# Computed effects of nanobody mutations against a DUF2187 domain-containing protein

The surface covered by the nanobody is a mostly nonpolar patch with an acidic edge, on a DUF2187 domain-containing protein from Lactobacillaceae. All structures and outcomes described here were computed; none was measured in the laboratory. Residues are numbered sequentially along each chain, not by an antibody scheme.

Target sequence: MAKTDEEQAAKYHVGDVLLAPAYGNLEKPFTGKVEKVYDNALLVEIIENDPADQPAVNEMNHRGVVRMADVEVIQEAPAEKE

Starting nanobody sequence: QVQLVESGGGLVQAGGSLRLSCTASGRTDNIYLMAWFRQAPGKERDRVSAIILSSGITWYHDSVKGRFTISRDNAKNTVYLQMNSLKPEDTAVYYCAAKEWNPATRTLGYRYWGQGTQVTVSS

The two are predicted to dock like this:
């Protein structure tokens, strides 16, 4: 049975790092850092992208909404002191 | 097609170390992440560690954090899992997996899996 939306959202946290598929004007997968968790989606900051996608990433202001079903969380690296 | 070959498993006493290797061959240009999973008898397969191949950003399950280190050698299409301070609870079959970007379907998925390598930690 599929998990409920609330159960799926509980698996994700602000600050998680994830690998996401391309969407919109992007052509390649990218690395995102979770800024907000919705029911079935995540708002992420794009923190690493293919150089060919850089103009599109800049137009998106380094932000995207990705579906939880499409991503895999890679846990955040230790925070830098800044 | 991509083939994943693991090596480095074996029997080791608690407190010991092992280094697992996984080499990818074939068309690897759409592989974006490699990961190690493990499965003990009667348990589900769990992800142990992962590395994003372009950036080297790594992930560790809490149960192995500080003891295991994942790394990669781009020239050899190989990832390694250095397992230190091994505990009997680490006993499992360890699988290498590769997450592939499919540009035609615009999906990422763990499409390729190794055959598994047994790690046994005795007390």
């Amino acid at each position: 049975m599929a998990k409920t939306d609330e159960e799926q959202a509980a698996k994700y946290h602000v600050g998680d790092v994830l690998l996401a598929p391309a969407y919109g004007n992007l052509e390649k997968p990218f690395t995102g850092k979770v800024e907000k968790v919705y029911d079935n989606a995540l708002l992420v900051e794009i923190i690493e992208n293919d150089p060919a996608d850089q103009p599109a990433v800049n137009e998106m202001n380094h932000r995207g909404v990705v579906r939880m079903a499409d991503v895999e969380v890679i846990q955040e690296a230790p925070a830098e002191k800044e | 097609q991509v083939q994943l070959v693991e090596s480095g498993g074996g029997l080791v006493q608690a407190g010991g170390s092992l280094r697992l290797s996984c080499t990818a061959s074939g068309r690897t240009d759409n592989i974006y992440l490699m990961a190690w999973f493990r499965q003990a008898p009667g348990k589900e397969r769990d992800r142990v560690s992962a590395i994003i191949l372009s950036s080297g950003i790594t992930w560790y399950h809490d149960s192995v954090k500080g003891r295991f280190t994942i790394s990669r050698d781009n020239a050899k299409n190989t990832v390694y899992l250095q397992m230190n301070s091994l505990k009997p609870e680490d006993t499992a079959v360890y699988y290498c997996a590769a997450k592939e970007w499919n540009p035609a379907t615009r999906t990422l998925g763990y499409r390729y899996w190794g055959q598994g390598t047994q790690v046994t930690v005795s007390s």

On the target, Leu19, Ala20, Pro21, Ala22 and Pro29 formed the nonpolar part of the patch, with Ile74 on a nearby strand. Glu72 and Glu48 supplied negative charge. In the starting design, binder Trp101 and Leu108 (CDR3) covered the loop residues, while Leu33 (CDR1), Ile52 and Ile57 (both CDR2) touched Ile74. Binder Arg47 and Lys99 formed salt bridges with Glu72. This design was the first reference.

## Leu108→Asp

Binder Leu108, in CDR3, lay against target Leu19, Ala20, Pro21 and Pro29. The mutation put a negative charge there. The mutant was far inferior to the reference by the score, and the starting design was retained. The model did not place Asp108 with confidence, so no new contacts could be read. A charged side chain probably suited this nonpolar pocket poorly.

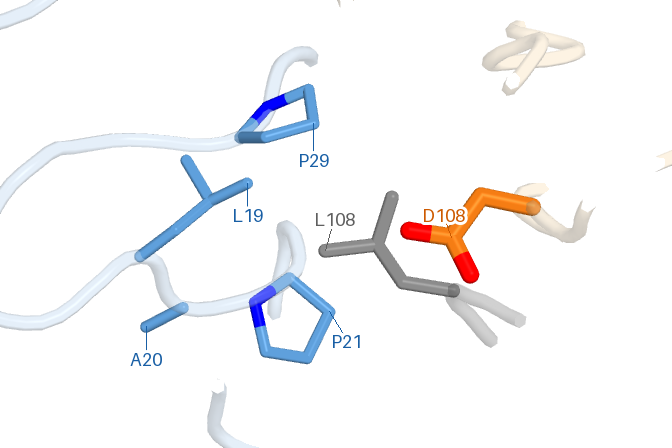
Close-up of Leu108→Asp, with the old side chain gray, the new one orange, and target Leu19, Ala20, Pro21 and Pro29 blue. Here and below, any dashes link polar atoms that lie close in one sampled model; only those that persist from model to model count as bonds in the text.

## Trp101→Met + Tyr110→Arg

Two CDR3 residues changed together. Trp101 covered target Pro21, Ala22 and Pro29; Tyr110 touched Glu72 and hydrogen-bonded to it. The double mutant ranked much lower, leaving the reference unchanged. Neither new side chain had a reliable position. Loss of the aromatic contact with the prolines may have contributed, but the two effects could not be separated.

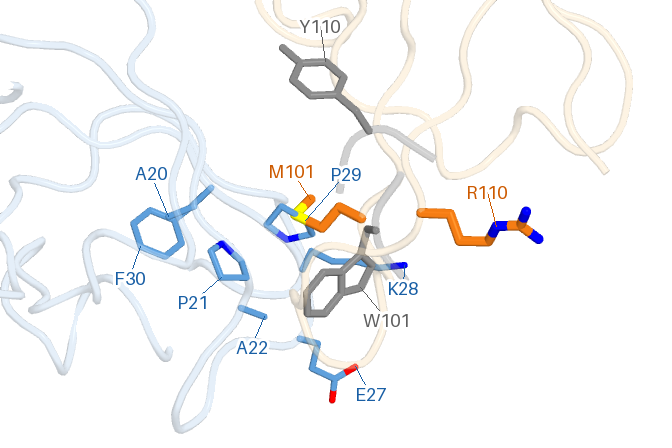
Close-up of Trp101→Met + Tyr110→Arg, laid onto the earlier pose, with target Ala20, Pro21, Ala22, Glu27, Lys28, Pro29 and Phe30.

## Ile57→Phe + Leu108→Phe

Ile57, in CDR2, touched target Ile74, and Leu108 filled the pocket described above. Both became phenylalanine. Predicted affinity increased, and this double mutant became the reference. Phe108 kept all four of leucine's contacts, whereas Phe57 made no steady one. The pose shifted: binder Trp59 reached Leu19, while Leu33 and Ile52 lost their contacts with Ile74. The contacts did not explain the gain, nor did they show which mutation was responsible.

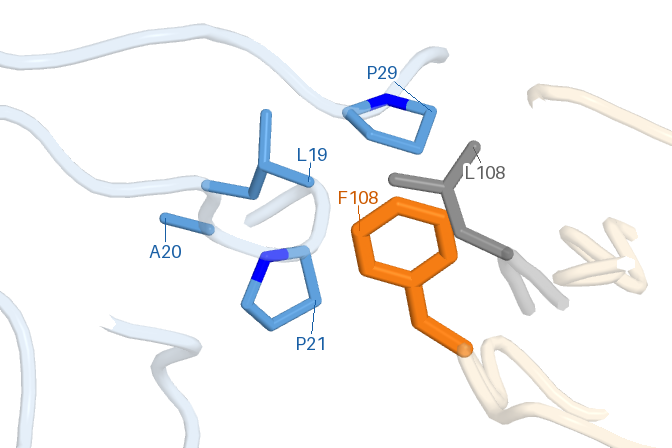
Close-up of Leu108→Phe, with target Leu19, Ala20, Pro21 and Pro29.

## Ser55→His + Arg106→Phe

Ser55, in CDR2, hydrogen-bonded to target Glu48. Arg106, in CDR3, hydrogen-bonded to the backbone of Leu26. With both replaced, predicted binding was much weaker, and the reference stood. Neither new residue was placed confidently. Phenylalanine cannot supply arginine's side-chain hydrogen bond, a plausible part of the loss, though histidine's share remained unknown.

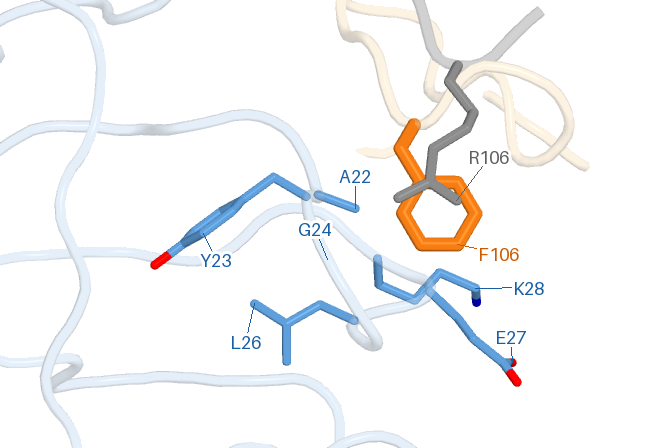
Close-up of Arg106→Phe, laid onto the earlier pose, with target Ala22, Tyr23, Gly24, Leu26, Glu27 and Lys28.

## Leu33→Ile

In the reference, Leu33 of CDR1 only grazed target Leu19. The mutation moved a branch of the side chain without changing its nonpolar character. The predicted effect was negative, so leucine was kept. Yet Ile33 touched both Leu19 and Ile74, and binder Lys65 gained a salt bridge with Glu76, while Trp59 let go of Leu19. The contacts, richer overall, did not account for the decline.

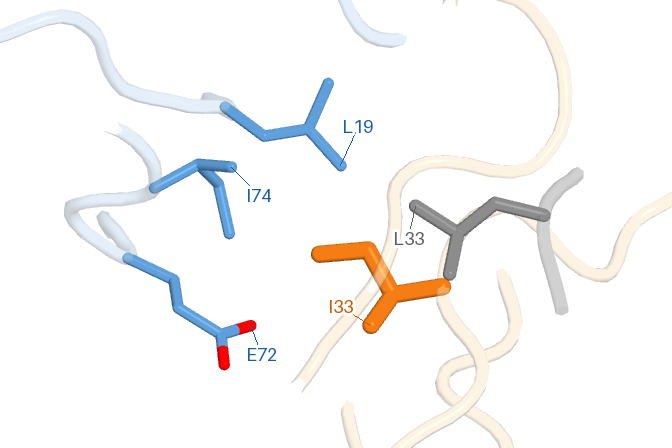
Close-up of Leu33→Ile, with target Leu19, Glu72 and Ile74.

## Tyr32→Lys + Arg106→Ile

Tyr32, in CDR1, rested on target Pro29, and Arg106 still bonded to the backbone of Leu26. The pair introduced a positive charge at one site and removed one at the other. Predicted affinity decreased sharply, and the reference did not change. No dependable position emerged for either residue. Isoleucine, like phenylalanine earlier, could not replace arginine's hydrogen bond, but the loss could not be assigned to one mutation.

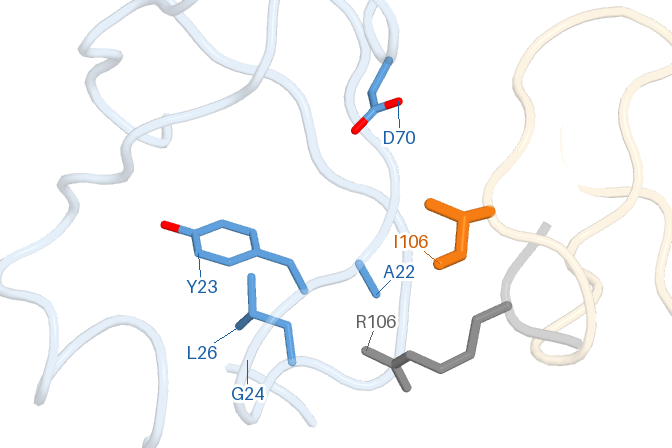
Close-up of Arg106→Ile, laid onto the earlier pose, with target Ala22, Tyr23, Gly24, Leu26 and Asp70.

## Tyr32→Trp

This mutation tested a larger aromatic ring at the Pro29 contact. The mutant ranked lower than the reference, which therefore kept Tyr32. Trp32 held Pro29 and added Lys28; Leu33 and Ile52 also gained contacts, while Trp59 lost Leu19. More contact did not bring a better prediction, and the contact pattern offered no clear reason.

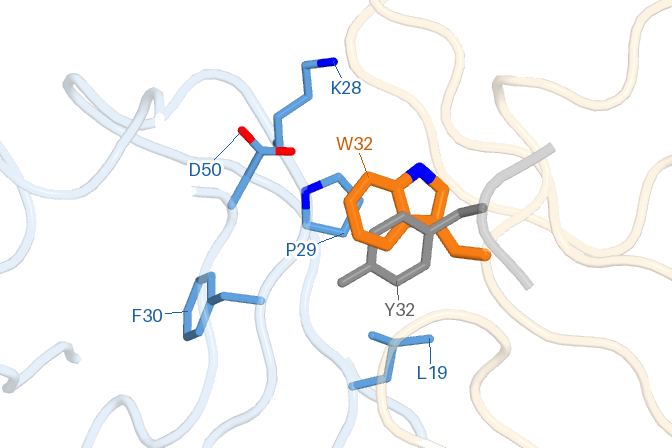
Close-up of Tyr32→Trp, with target Leu19, Lys28, Pro29, Phe30 and Asp50.

## Met34→Ile

Met34, in CDR1, had no steady contact with the target. Replacing it with isoleucine left the score essentially level, and the reference was not replaced. Ile34 made no steady contact either, consistent with a position away from the interface that accepts either nonpolar side chain.

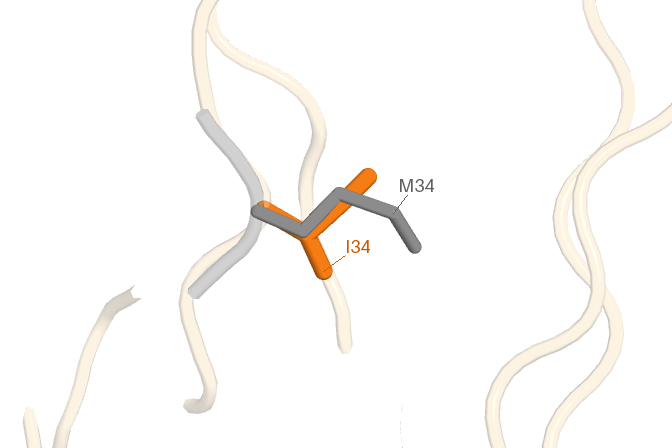
Close-up of Met34→Ile, with no target residue near enough to be drawn.

## Leu33→Tyr + Lys99→Asn

Leu33 grazed Leu19, and Lys99, in CDR3, formed a salt bridge with target Glu72. The double mutant was far inferior by the score and was not adopted. Tyr33 contacted Leu19 and Glu72, with a hydrogen bond to the latter, but Asn99 hardly reached Glu72. Binder Arg111 formed a new salt bridge there, while Tyr110 lost its hydrogen bond. Removal of lysine's positive charge was a likely cost, although Tyr33 may have contributed.

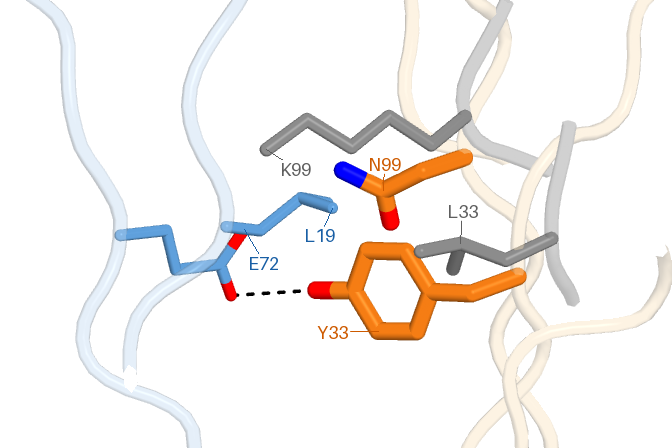
Close-up of Leu33→Tyr + Lys99→Asn, with target Leu19 and Glu72.

## Tyr32→Val

Here the aromatic residue on Pro29 gave way to a small nonpolar one. Predicted binding was weaker, and Tyr32 stayed in the reference. The pose shifted, and Val32 touched Leu19 instead of Pro29. Leu33 and Ile52 gained contacts, but Trp101 lost its hydrogen bond to the backbone of Glu27. Valine was probably too small to replace tyrosine's contact with the proline.

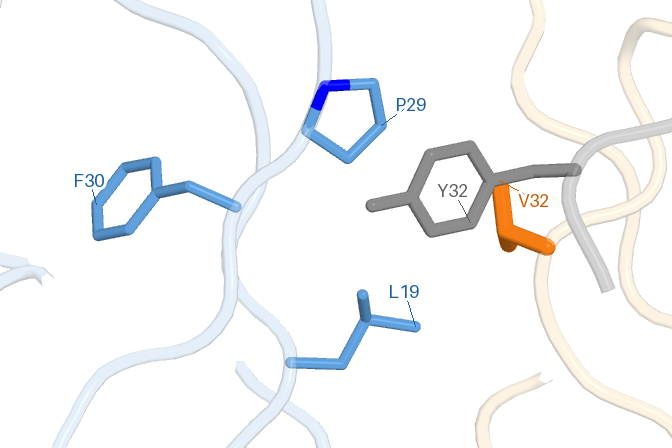
Close-up of Tyr32→Val, with target Leu19, Pro29 and Phe30.

## Ile52→Asn

Ile52, in CDR2, only brushed target Thr31 in the reference. The mutation exchanged a nonpolar side chain for a polar one. The mutant was superior by the score and became the new reference. Asn52 lay against Ile74, Leu33 regained Leu19 and Ile74, and Ser54 hydrogen-bonded to Glu48; Trp59 released Leu19. The benefit may have come from these neighboring contacts as much as from asparagine itself.

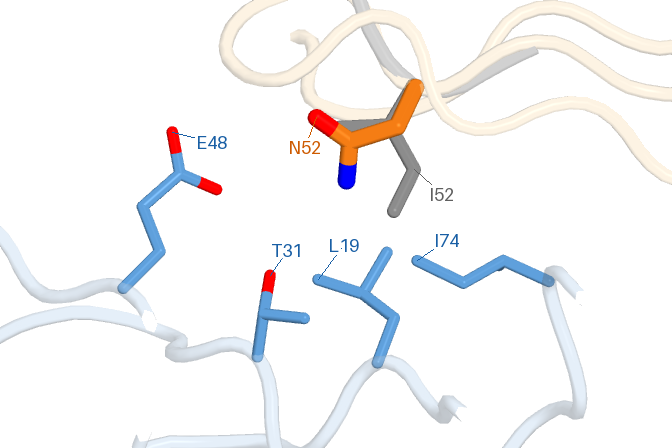
Close-up of Ile52→Asn, with the old binder laid onto the new pose and target Leu19, Thr31, Glu48 and Ile74.

## Ser55→His + Tyr110→Ala

Ser55 now made only marginal contact with Glu48, while Tyr110 touched and hydrogen-bonded to Glu72. Changing both gave a strongly negative predicted effect, and the reference was retained. The model was unsure of both new side chains. Alanine cannot make tyrosine's side-chain hydrogen bond, which may explain part of the drop; the contribution of His55 was not isolated.

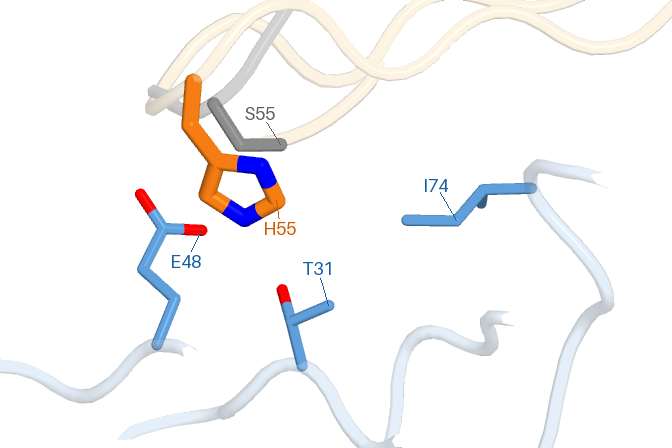
Close-up of Ser55→His, laid onto the earlier pose, with target Thr31, Glu48 and Ile74.

## Ser55→Gly

The same serine, with its slight contact to Glu48, was next reduced to glycine. This mutant ranked higher and replaced the reference. Gly55 had no steady contact of its own, but nearby Phe57 gained one with Glu48. Removing the side chain sacrificed little, and the smaller residue may have left more room for its neighbor.

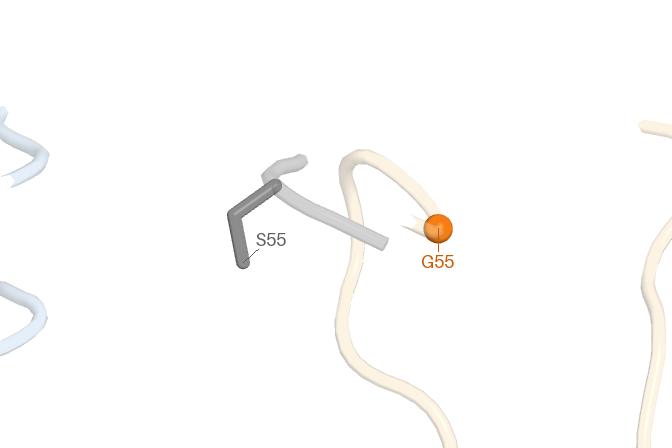
Close-up of Ser55→Gly, with the old binder laid onto the new pose and no target residue near enough to be drawn.

## Phe108→Leu

This mutation restored the original leucine in the pocket of Leu19, Ala20, Pro21 and Pro29. Predicted affinity was practically unchanged, and the reference kept Phe108. Leu108 touched the same four residues; Arg106 gained a hydrogen bond to the backbone of Ala22, and Leu33 lost Leu19. Either nonpolar side chain apparently filled this site. The result also hinted that Phe108 had not driven the earlier paired gain, though the surrounding sequence had since changed.

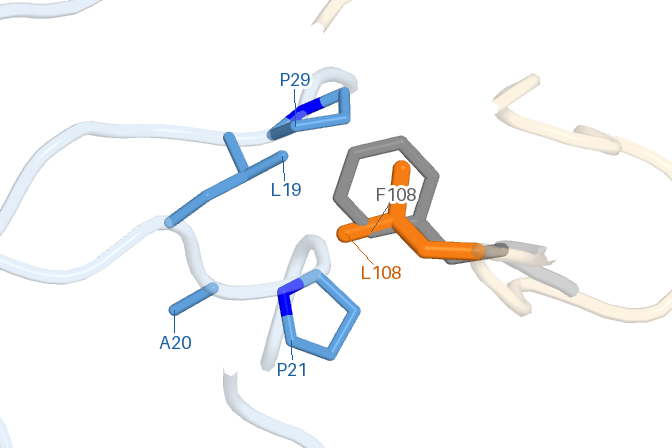
Close-up of Phe108→Leu, with target Leu19, Ala20, Pro21 and Pro29.

## Leu33→Ile + Arg106→Lys

Leu33 now touched Leu19, Glu72 and Ile74, and Arg106 bonded to the backbone of Leu26. The double mutant was inferior by the score, so neither mutation was carried forward. Ile33 kept all three contacts, but Lys106 merely skimmed Pro21 and Ala22, and Trp101 lost its hydrogen bond to the backbone of Glu27. Positive charge alone may not have replaced arginine's hydrogen bond, although Ile33 had also lowered the score when tested alone.

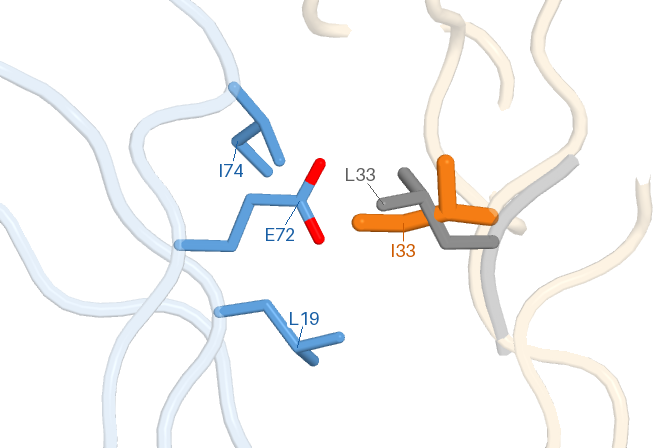
Close-up of Leu33→Ile, with target Leu19, Glu72 and Ile74.

## Met34→Ile + Arg106→Lys

Met34 had no steady target contact; Arg106 retained its bond to the backbone of Leu26. Together, the mutations weakened predicted binding, and the reference remained in place. Lys106 made only faint contact with Pro21 and Leu26, while Leu33 lost Leu19 and Trp101 its bond to Glu27. Because Met34→Ile had been neutral alone in an earlier reference, the loss of arginine was the likelier cause.

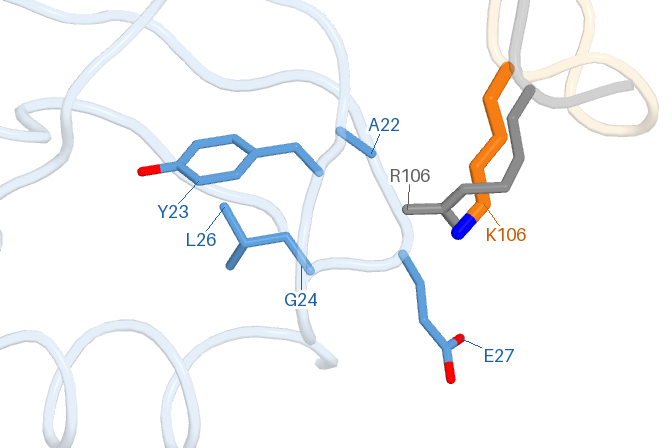
Close-up of Arg106→Lys, with target Ala22, Tyr23, Gly24, Leu26 and Glu27.

## Phe57→Leu

By this stage Phe57 touched six target residues: Val17, Thr31, Ile47, Glu48, Ile74 and Gln75. Leucine is nonpolar but smaller and not aromatic. Predicted affinity fell by a large margin, and phenylalanine was kept. Leu57 reached only Ile74 and Gln75, and Trp101 lost its bond to Glu27. The smaller side chain probably could not cover the same area.

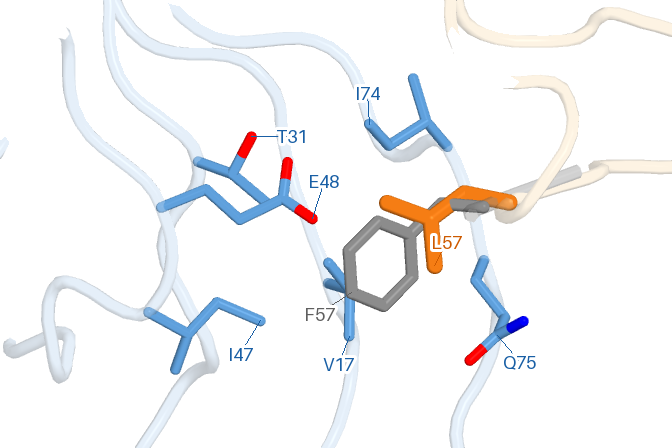
Close-up of Phe57→Leu, with target Val17, Thr31, Ile47, Glu48, Ile74 and Gln75.

## Tyr110→Asp

Tyr110 both touched and hydrogen-bonded to target Glu72. Aspartate replaced its ring with a negative charge. The mutant ranked far below the reference, which was unchanged. The pose shifted, Asp110 made no steady contact, and Arg47 and Leu33 lost contact with Glu72. Repulsion between like charges was a likely reason.

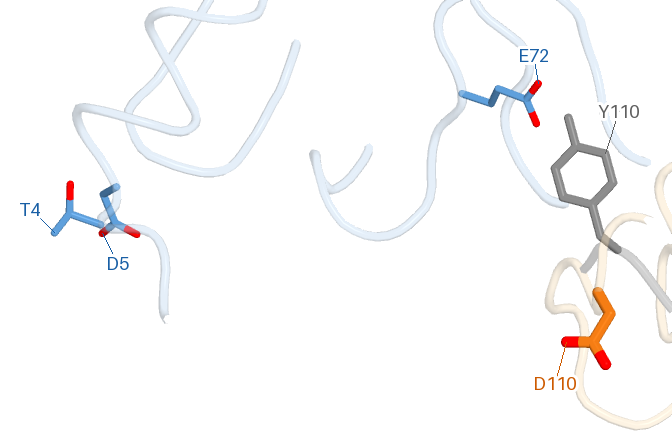
Close-up of Tyr110→Asp, with target Thr4, Asp5 and Glu72.

## Phe57→Trp

This mutation enlarged the aromatic side chain that touched the same six residues. Predicted binding was much weaker, and Phe57 was retained. Trp57 kept Val17, Ile74 and Gln75 but lost Thr31, Ile47 and Glu48; Trp101 again lost its bond to Glu27. The larger ring system probably fitted this site less well than phenylalanine.

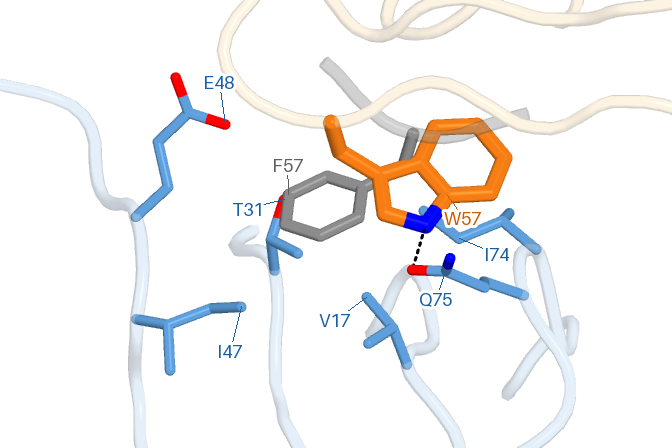
Close-up of Phe57→Trp, with target Val17, Thr31, Ile47, Glu48, Ile74 and Gln75.

## Overall best design

The best design was the Ser55→Gly mutant, which combined Ile52→Asn, Ser55→Gly, Ile57→Phe and Leu108→Phe. Its predicted binding was far stronger than that of the starting design, and its modelled interface was confident.

Final nanobody sequence: QVQLVESGGGLVQAGGSLRLSCTASGRTDNIYLMAWFRQAPGKERDRVSAINLSGGFTWYHDSVKGRFTISRDNAKNTVYLQMNSLKPEDTAVYYCAAKEWNPATRTFGYRYWGQGTQVTVSS

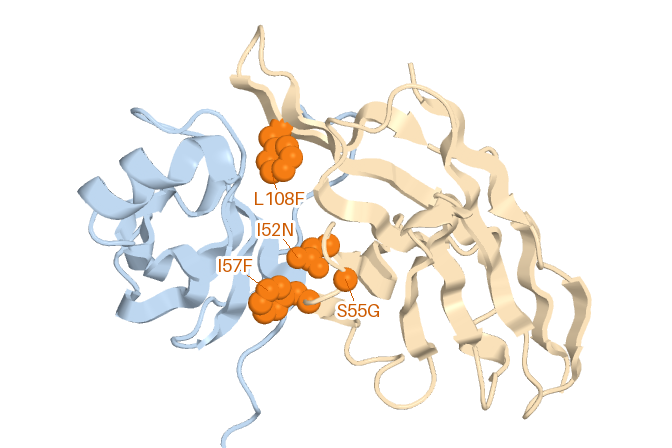
The whole final complex, with the target pale blue, the binder pale orange, and the side chains that differ from the start shown as orange spheres.

## What this target wants from a binder

The predictions favored a nonpolar center bordered by positive charge. Position 108 needed a nonpolar side chain against Leu19, Ala20, Pro21 and Pro29: leucine and phenylalanine scored alike, while aspartate did badly. Position 57 was more selective, with phenylalanine favored over both leucine and tryptophan once the later reference was in place. Tyrosine was the best residue tried at 32, and leucine at 33, though contacts did not fully explain either preference. Trp101 covered the prolines, but its one replacement was tested only in a pair.

Around Glu72, the predictions favored keeping Arg47, Lys99 and Tyr110. Arg47 was never varied, and Lys99 was changed only alongside Leu33; at 110, aspartate alone was strongly unfavorable. Arg106 also appeared valuable for its bond to the Leu26 backbone, since every mutant lacking it scored lower, though always with a second mutation present. In CDR2, asparagine at 52 and glycine at 55 were favored, while histidine at 55 appeared only in poor pairs.

The features to avoid were negative charge near Glu72 or in the nonpolar pocket, and the assumption that a bigger side chain or more contacts must help. Asp62, close to target Glu76 and of like charge, was never varied and remains an open question.